# Substitutions in a minibinder against ribosomal protein L7Ae

The target is ribosomal protein L7Ae from Caldanaerobius.

Target sequence: MIKLVNNQRIYSLLGLAQRAGRIKSGIFLSRQAILKKKAKIVIVAEDAANNTVRQIITLCKRYEIPVFVYGKKEELGSCLGKGERSVLCVTDSGFAEAIYKALKG

Starting binder: DRELEREYRRELRRYERLLRRIRRRVRRLLRRGPNRRRAVRRAVRDAGDEFDDENARELARELEDEASERMDPREFLRYVERMEREVERLLRRR

Predicted complex (target, then binder):
């Protein structure tokens, strides 16, 4: 029950961040945001390809950006109003803090 | 890890091919008269569909979303050209 409420909050916050123009989604755009130090938090889908997960986590560790494995590709895409997404990042500190707090529970 | 680096470089080469196709097709559309966002979106989607690689198709889907909702075709062409140059830069750093 508590986990379901947190899931709804996480996806709701991601949707709000997307509408505010504070999300980069997809592997390439997320990677670019990490490299340019614009990404504040990164989410990788649970069902992303293994090499995608490893590459993103390694990059986030190097740039000291929080990264979470959370949700399925379909769910991450849907909350943004898009098709499946393996990776997304939040580029706004306020949204990132709220989402981080919700991910930590 | 050398294996992850090789995989990343292979992926970058696929992105380069995709971006080059998109650039060429959009540039052709812009030369042939008034261009609408729909034609550019279709060209981007078609370019992505020519790849079996899921990551290249994902990038094409992202670019399709950008092409008609945020940018006019000239802005989109410049955006793709910037991405293409960035991919070329990343490939040279190896």
């Amino acid at each position: 029950m508590i986990k379901l409420v947190n899931n709804q909050r996480i996806y709701s916050l991601l949707g709000l961040a997307q509408r505010a123009g504070r999300i980069k989604s997809g592997i390439f755009l997320s990677r670019q945001a990490i490299l340019k130090k614009k990404a504040k938090i990164v989410i990788v889908a649970e069902d992303a390809a293994n090499n995608t997960v490893r590459q993103i986590i390694t990059l986030c560790k190097r740039y000291e950006i929080p990264v979470f494995v959370y949700g399925k590709k379909e769910e991450l895409g849907s909350c943004l109003g898009k098709g499946e997404r393996s990776v997304l990042c939040v580029t706004d500190s306020g949204f990132a803090e709220a989402i981080y707090k919700a991910l930590k529970g | 890890d050398r294996e992850l680096e090789r995989e990343y470089r292979r992926e970058l080469r696929r992105y380069e091919r995709l971006l080059r196709r998109i650039r060429r097709r959009v540039r052709r559309l812009l030369r042939r008269g008034p261009n609408r966002r729909r034609a550019v979106r279709r060209a981007v989607r078609d370019a992505g569909d020519e790849f079996d690689d899921e990551n290249a198709r994902e990038l094409a889907r992202e670019l399709e979303d950008e092409a008609s909702e945020r940018m006019d075709p000239r802005e989109f062409l410049r955006y793709v050209e910037r991405m293409e140059r960035e991919v070329e830069r990343l490939l040279r750093r190896r």

Every structure and binding outcome here was predicted by computation, not measured.

## The binder's three contact helices

The first candidate combined L to E at position 4, in binder helix 1, with V to M at position 87, in helix 4. L4 had packed on target R54, and V87 on target F28. The variant was predicted to perform far worse than the starting design, which remained the working design. No reliable pose emerged, and neither substitution could be blamed separately.

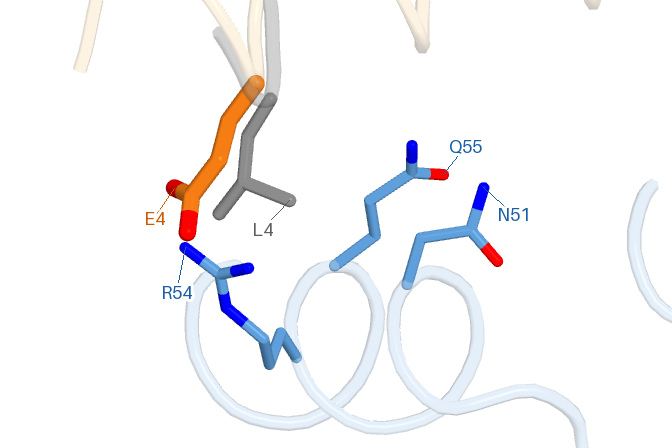
L to E at position 4, overlaid on the earlier pose near target N51, R54 and Q55, with the old side chain gray, the new one orange and target residues blue. The close-ups each come from a single predicted structure, whose polar contacts are dashed; the text follows the consensus of the predictions, so the two can differ.

Next came E to D at position 58, in helix 3, where glutamate lay against target I27 and hydrogen-bonded to the backbone of I27 and S86. Predicted affinity worsened, and the substitution was dropped. Aspartate formed a salt bridge with target K73 and a hydrogen bond to S86, but lost I27, while binder Y15 and L59 left target F28. Keeping the charge was apparently insufficient with a shorter side chain.

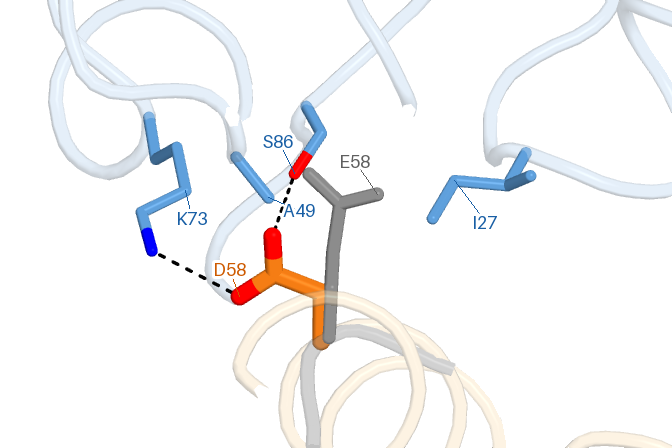
E to D at position 58, with the old binder overlaid on the new pose, near target I27, A49, K73 and S86.

L to G at position 90 removed a helix 4 side chain that grazed target Q32 and L35. This left an equally good predicted binder, and the working design stood. Glycine made no lasting contact, suggesting that the leucine had contributed little.

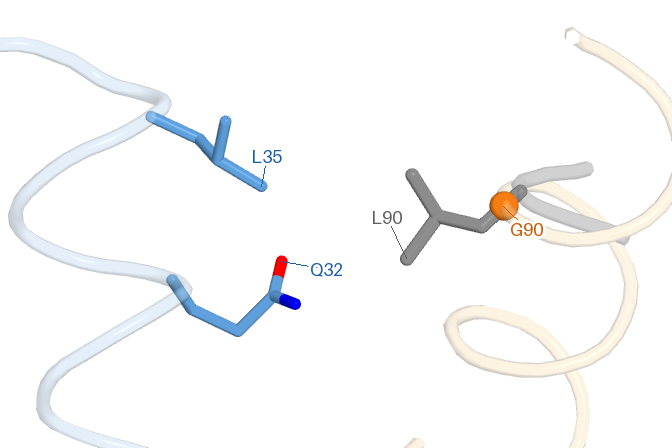
L to G at position 90, beside target Q32 and L35.

E to M at position 7 replaced a helix 1 glutamate that brushed target N51 and Q55. It produced looser predicted binding and was discarded. Without a dependable pose, the cause stayed unclear.

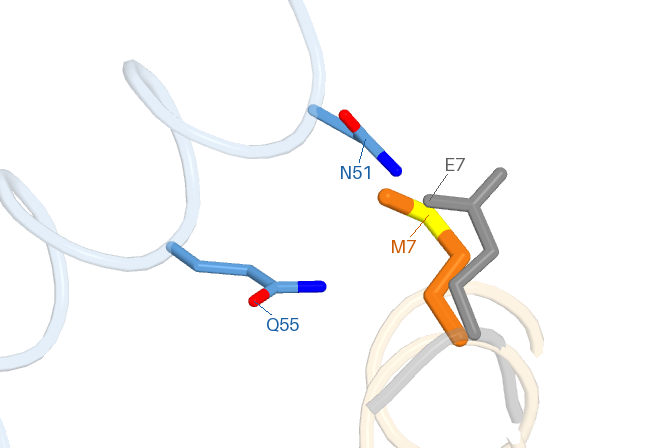
E to M at position 7, overlaid on the earlier pose near target N51 and Q55.

Another candidate paired E to R at position 58 with E to K at position 62. E58 held the target's I27 and S86 backbone, while E62 hydrogen-bonded to target S25, packed on L29 and paired with R85. The pair greatly weakened predicted affinity and was rejected. No pose was trustworthy, but reversing charges near target K73 and R85 plausibly created repulsion.

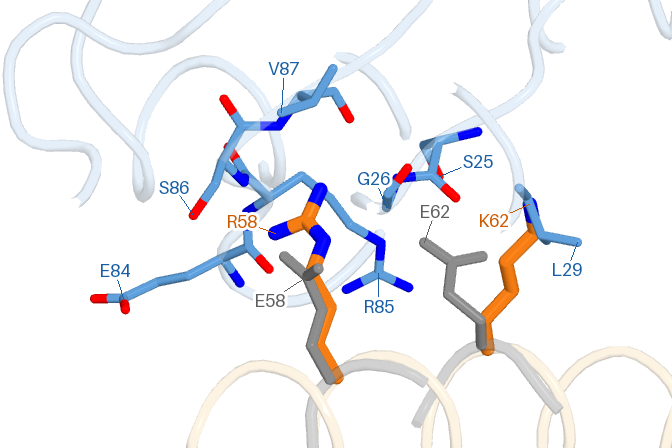
E to R at position 58 and E to K at position 62, overlaid on the earlier pose near target S25, G26, L29 and E84 through V87.

E to L at position 11 altered a helix 1 residue with no stable target contact. The variant was predicted to perform far better and became the working design. Leucine only skimmed target N51 and Q55, but the pose shifted: binder L4 traded target R54 for a backbone hydrogen bond to Q55, E7 packed on target N51, and E54 on target A49. Exchanging a charge for a nonpolar, helix-friendly side chain may have let the binder settle differently.

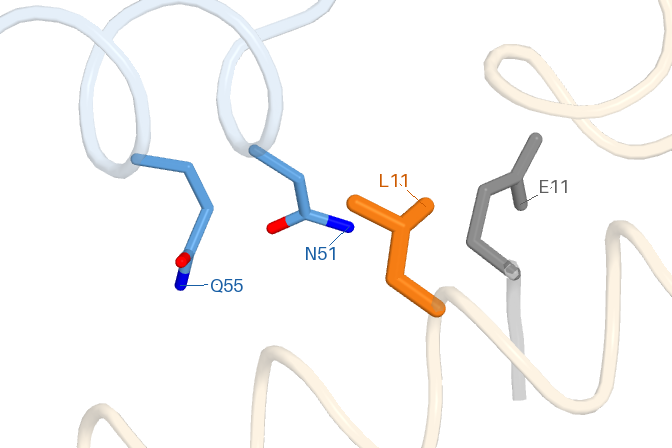
E to L at position 11, beside target N51 and Q55.

## Around target R85 and N51

The next candidate carried L to V at position 11, E to Y at position 58, E to R at position 62 and D to E at position 65. L11 had grazed target N51 and Q55. In the shifted pose, E58 hydrogen-bonded to target A49, T52 and S86, E62 to the I27 backbone, and D65 to the G83 backbone while pairing with R85. Predicted affinity worsened sharply, and none was kept. No credible pose remained; losing the glutamates was a plausible but unisolated cause.

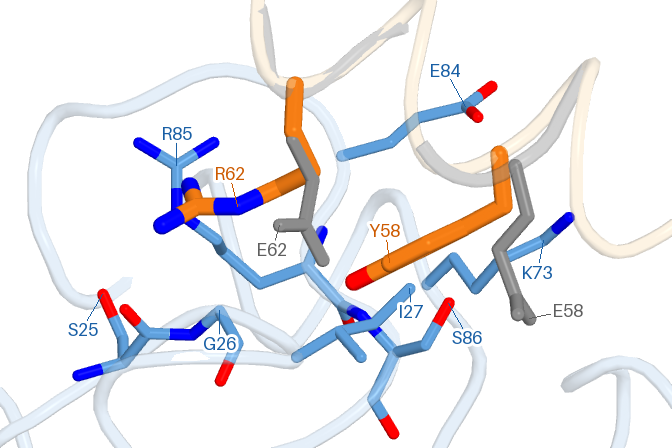
E to Y at position 58 and E to R at position 62, overlaid on the earlier pose near target S25 through I27, K73 and E84 through S86.

E to Y at position 66 replaced a helix 3 residue salt-bridged to target R85. It left a much weaker predicted binder and was dropped. The complex could not be placed reliably, perhaps because neutral tyrosine could not replace the charge pairing.

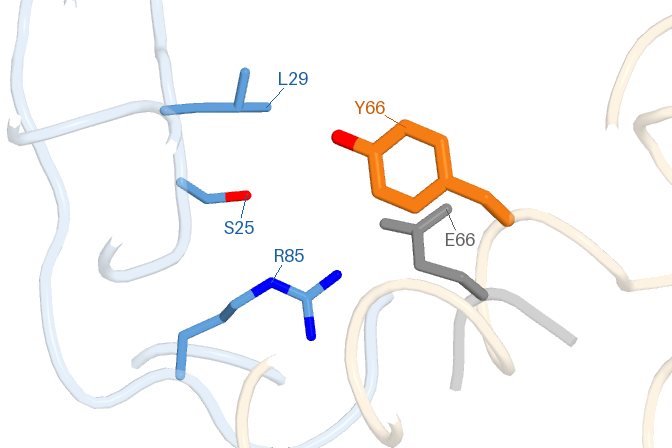
E to Y at position 66, near target S25, L29 and R85.

R to K at position 14 changed a helix 1 residue at the fringe of target N51. It produced equivalent predicted binding, so arginine stayed. Lysine kept both the positive charge and the faint contact, which probably explained the tolerance.

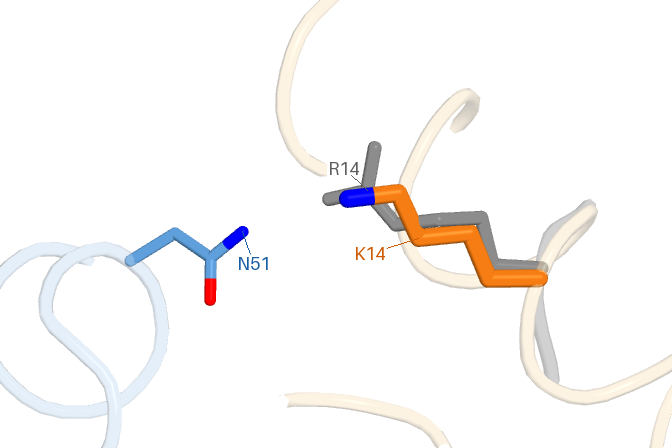
R to K at position 14, beside target N51.

E to M at position 58 replaced the glutamate nestled among target I27, A49, T52 and S86. It severely weakened predicted affinity and was discarded. No convincing pose was found. Methionine offers similar reach but no carboxylate, so together with the aspartate result this suggested that the site needed both length and polar chemistry.

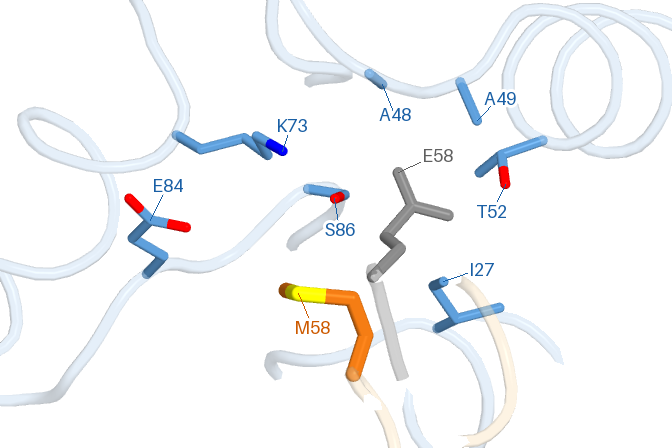
E to M at position 58, overlaid near target I27, A48, A49, T52, K73, E84 and S86.

## Target F28 and its surroundings

One candidate joined Y to E at position 8, E to R at position 69, R to Y at position 82 and E to S at position 86. Y8 had hydrogen-bonded to target R31 and packed on R31 and Q55; the others had no persistent contact in this pose. The variant was predicted to perform better, and all were carried forward. E8 formed a salt bridge with target R31. R69 hydrogen-bonded to the target's G81 backbone despite nearby positive charges, and Y82 and S86 packed on target F28. Fuller coverage of that ring may have helped, though no substitution earned individual credit.

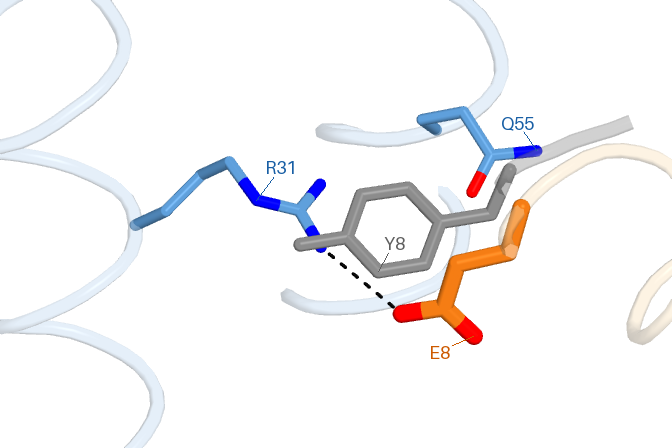
Y to E at position 8, near target R31 and Q55.

S to L at position 86 came with L to I at position 90. The serine had rested on target F28, and the leucine had brushed L35. Predicted affinity worsened greatly, and both were dropped. L86 packed on target Q32 instead of F28, while I90 remained peripheral. Since position 90 had tolerated glycine, extra bulk at 86 was the likelier cause, though it was not tested alone.

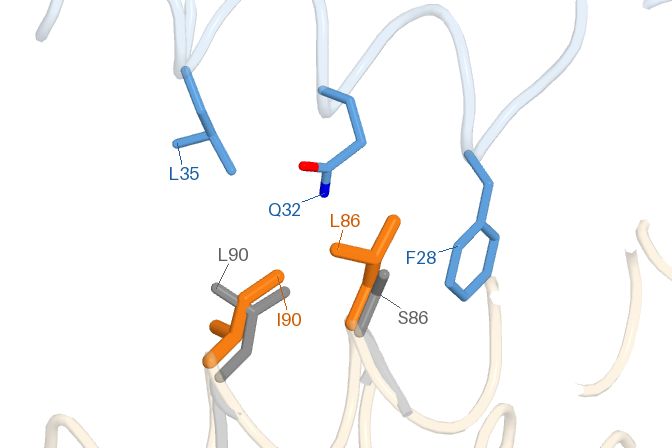
S to L at position 86 and L to I at position 90, near target F28, Q32 and L35.

E to W at position 66 replaced the glutamate paired with target R85. This left a weaker predicted binder and was not kept. Tryptophan packed on target L29, but the salt bridge vanished, and binder E62 and D65 stopped packing on R85. As with tyrosine, an aromatic ring seemed a poor exchange for the charge.

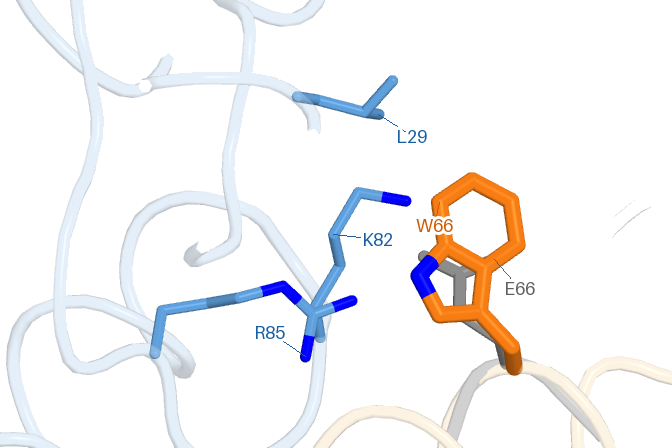
E to W at position 66, near target L29, K82 and R85.

V to F at position 87 enlarged a residue that now scarcely reached target F28. It produced tighter predicted binding and entered the working design. Phenylalanine packed on F28, and binder L59 gained contact with target I27. The larger ring probably filled space that valine had left open.

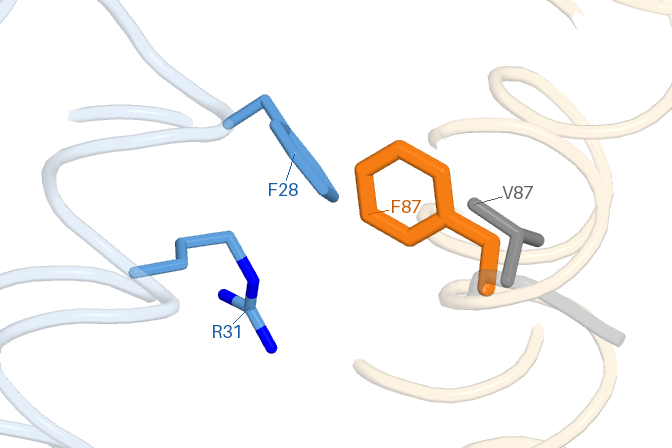
V to F at position 87, near target F28 and R31.

E to Q at position 7 was combined with Y to V at position 79. E7 by now formed a salt bridge with target R54, and Y79, in helix 4, lay against target F28. The combination strongly weakened predicted affinity and was rejected. With no reliable pose, the lost charge and the lost ring could not be told apart as causes.

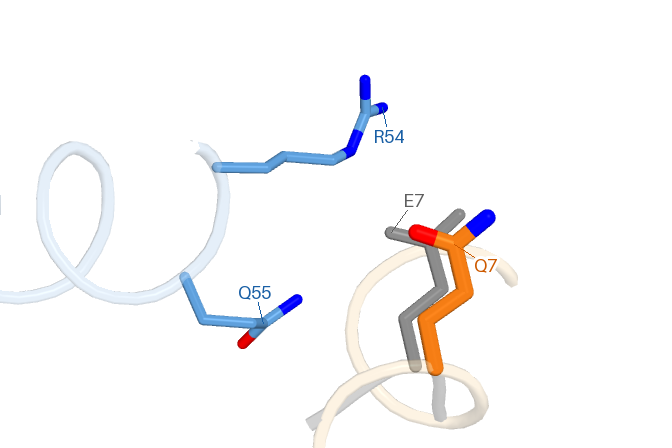
E to Q at position 7, overlaid on the earlier pose near target R54 and Q55.

## Along binder helix 3 and its neighbors

L to A at position 19 accompanied N to G at position 55. L19, in helix 1, had no steady target contact, while N55, in helix 3, hydrogen-bonded to target T52. The variant was predicted to perform better and became the working design. A19 stayed clear of the target. The G55 backbone and binder D53 hydrogen-bonded to target N51, binder L11 packed on it, and E58 gained a salt bridge with target K73. Glycine may have allowed a closer approach, although an indirect effect of A19 remained possible.

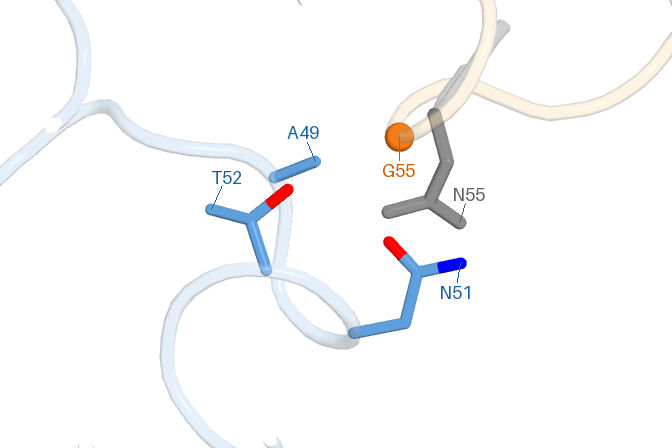
N to G at position 55, near target A49, N51 and T52.

R to F at position 70 was tried with L to Q at position 90. R70 had sat near the like charges of target K82 and R85, and L90 had packed on target L35. Predicted affinity held steady, and the working design was unchanged. F70 packed on target K82, while Q90 kept L35 and hydrogen-bonded to target R31 and Q32. Why these contacts brought no gain was unclear.

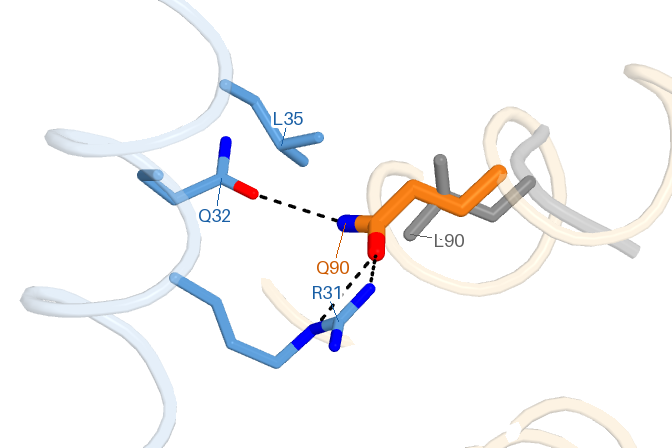
L to Q at position 90, near target R31, Q32 and L35.

E to R at position 62 was then tested alone. The glutamate had packed on target G26, I27 and R85 and hydrogen-bonded to the I27 and S86 backbone. The substitution left a far weaker predicted binder and was discarded. No dependable pose emerged. Arginine probably could not accept those hydrogen bonds and faced repulsion from R85, consistent with the earlier candidates carrying a positive charge here.

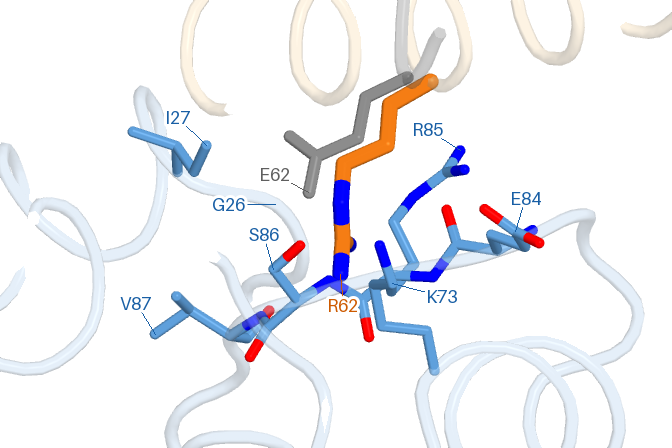
E to R at position 62, overlaid on the earlier pose near target G26, I27, K73 and E84 through V87.

Another candidate combined L to V at position 29, D to E at position 65, Y to H at position 79 and F to I at position 87. Binder L29 made no stable contact, D65 engaged target G83 and R85, Y79 packed on target F28 and L29, and F87 on F28. Together they produced looser predicted binding and were dropped. V29 stayed off the target and E65 kept its partners, but H79 lost target L29 and I87 only grazed F28. Thinner packing around that ring was a plausible, unisolated cause.

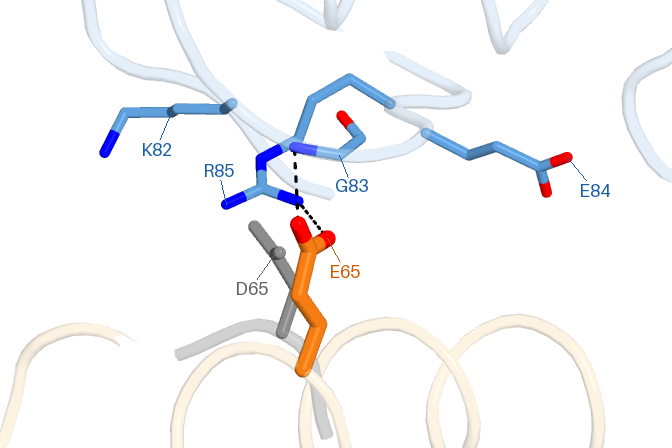
D to E at position 65, near target K82, G83, E84 and R85.

## What the target wants from a binder

The best design overall was predicted to bind far better than the start, with a confidently modelled interface. It carried E8, L11, A19, G55, R69, Y82, S86 and F87.

Final binder: DRELEREERRLLRRYERLARRIRRRVRRLLRRGPNRRRAVRRAVRDAGDEFDDEGARELARELEDEASRRMDPREFLRYVEYMERSFERLLRRR

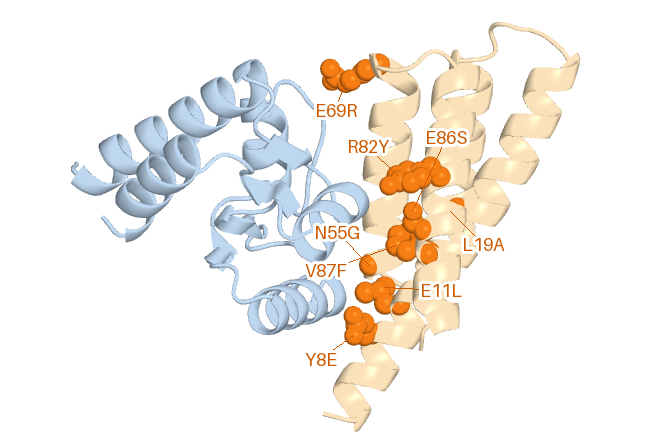
The final complex, with the target pale blue, the binder pale orange and side chains that differ from the start as orange spheres.

The predictions favored an acidic face on binder helix 3. Glutamate at 58 reached target A49, T52, K73 and S86, glutamate at 62 bonded to the I27 and S86 backbone, and D65 and E66 paired with target R85.

They also favored enclosing target F28 with binder Y79, Y82, M83, a small S86 and an aromatic F87. Near target N51 and Q55, they preferred leucine at binder position 11, with glycine at 55 supported only alongside A19. Binder E7 and E8 ended up paired with target R54 and R62. Positions 14 and 90 appeared more tolerant.

The substitutions to avoid, by these predictions, were shortening or neutralizing binder E58, placing a positive charge at 62, putting an aromatic ring at 66 and exchanging E7 for methionine. Combinations that shrank the rings at 79 or 87, or enlarged 86, were also disfavored.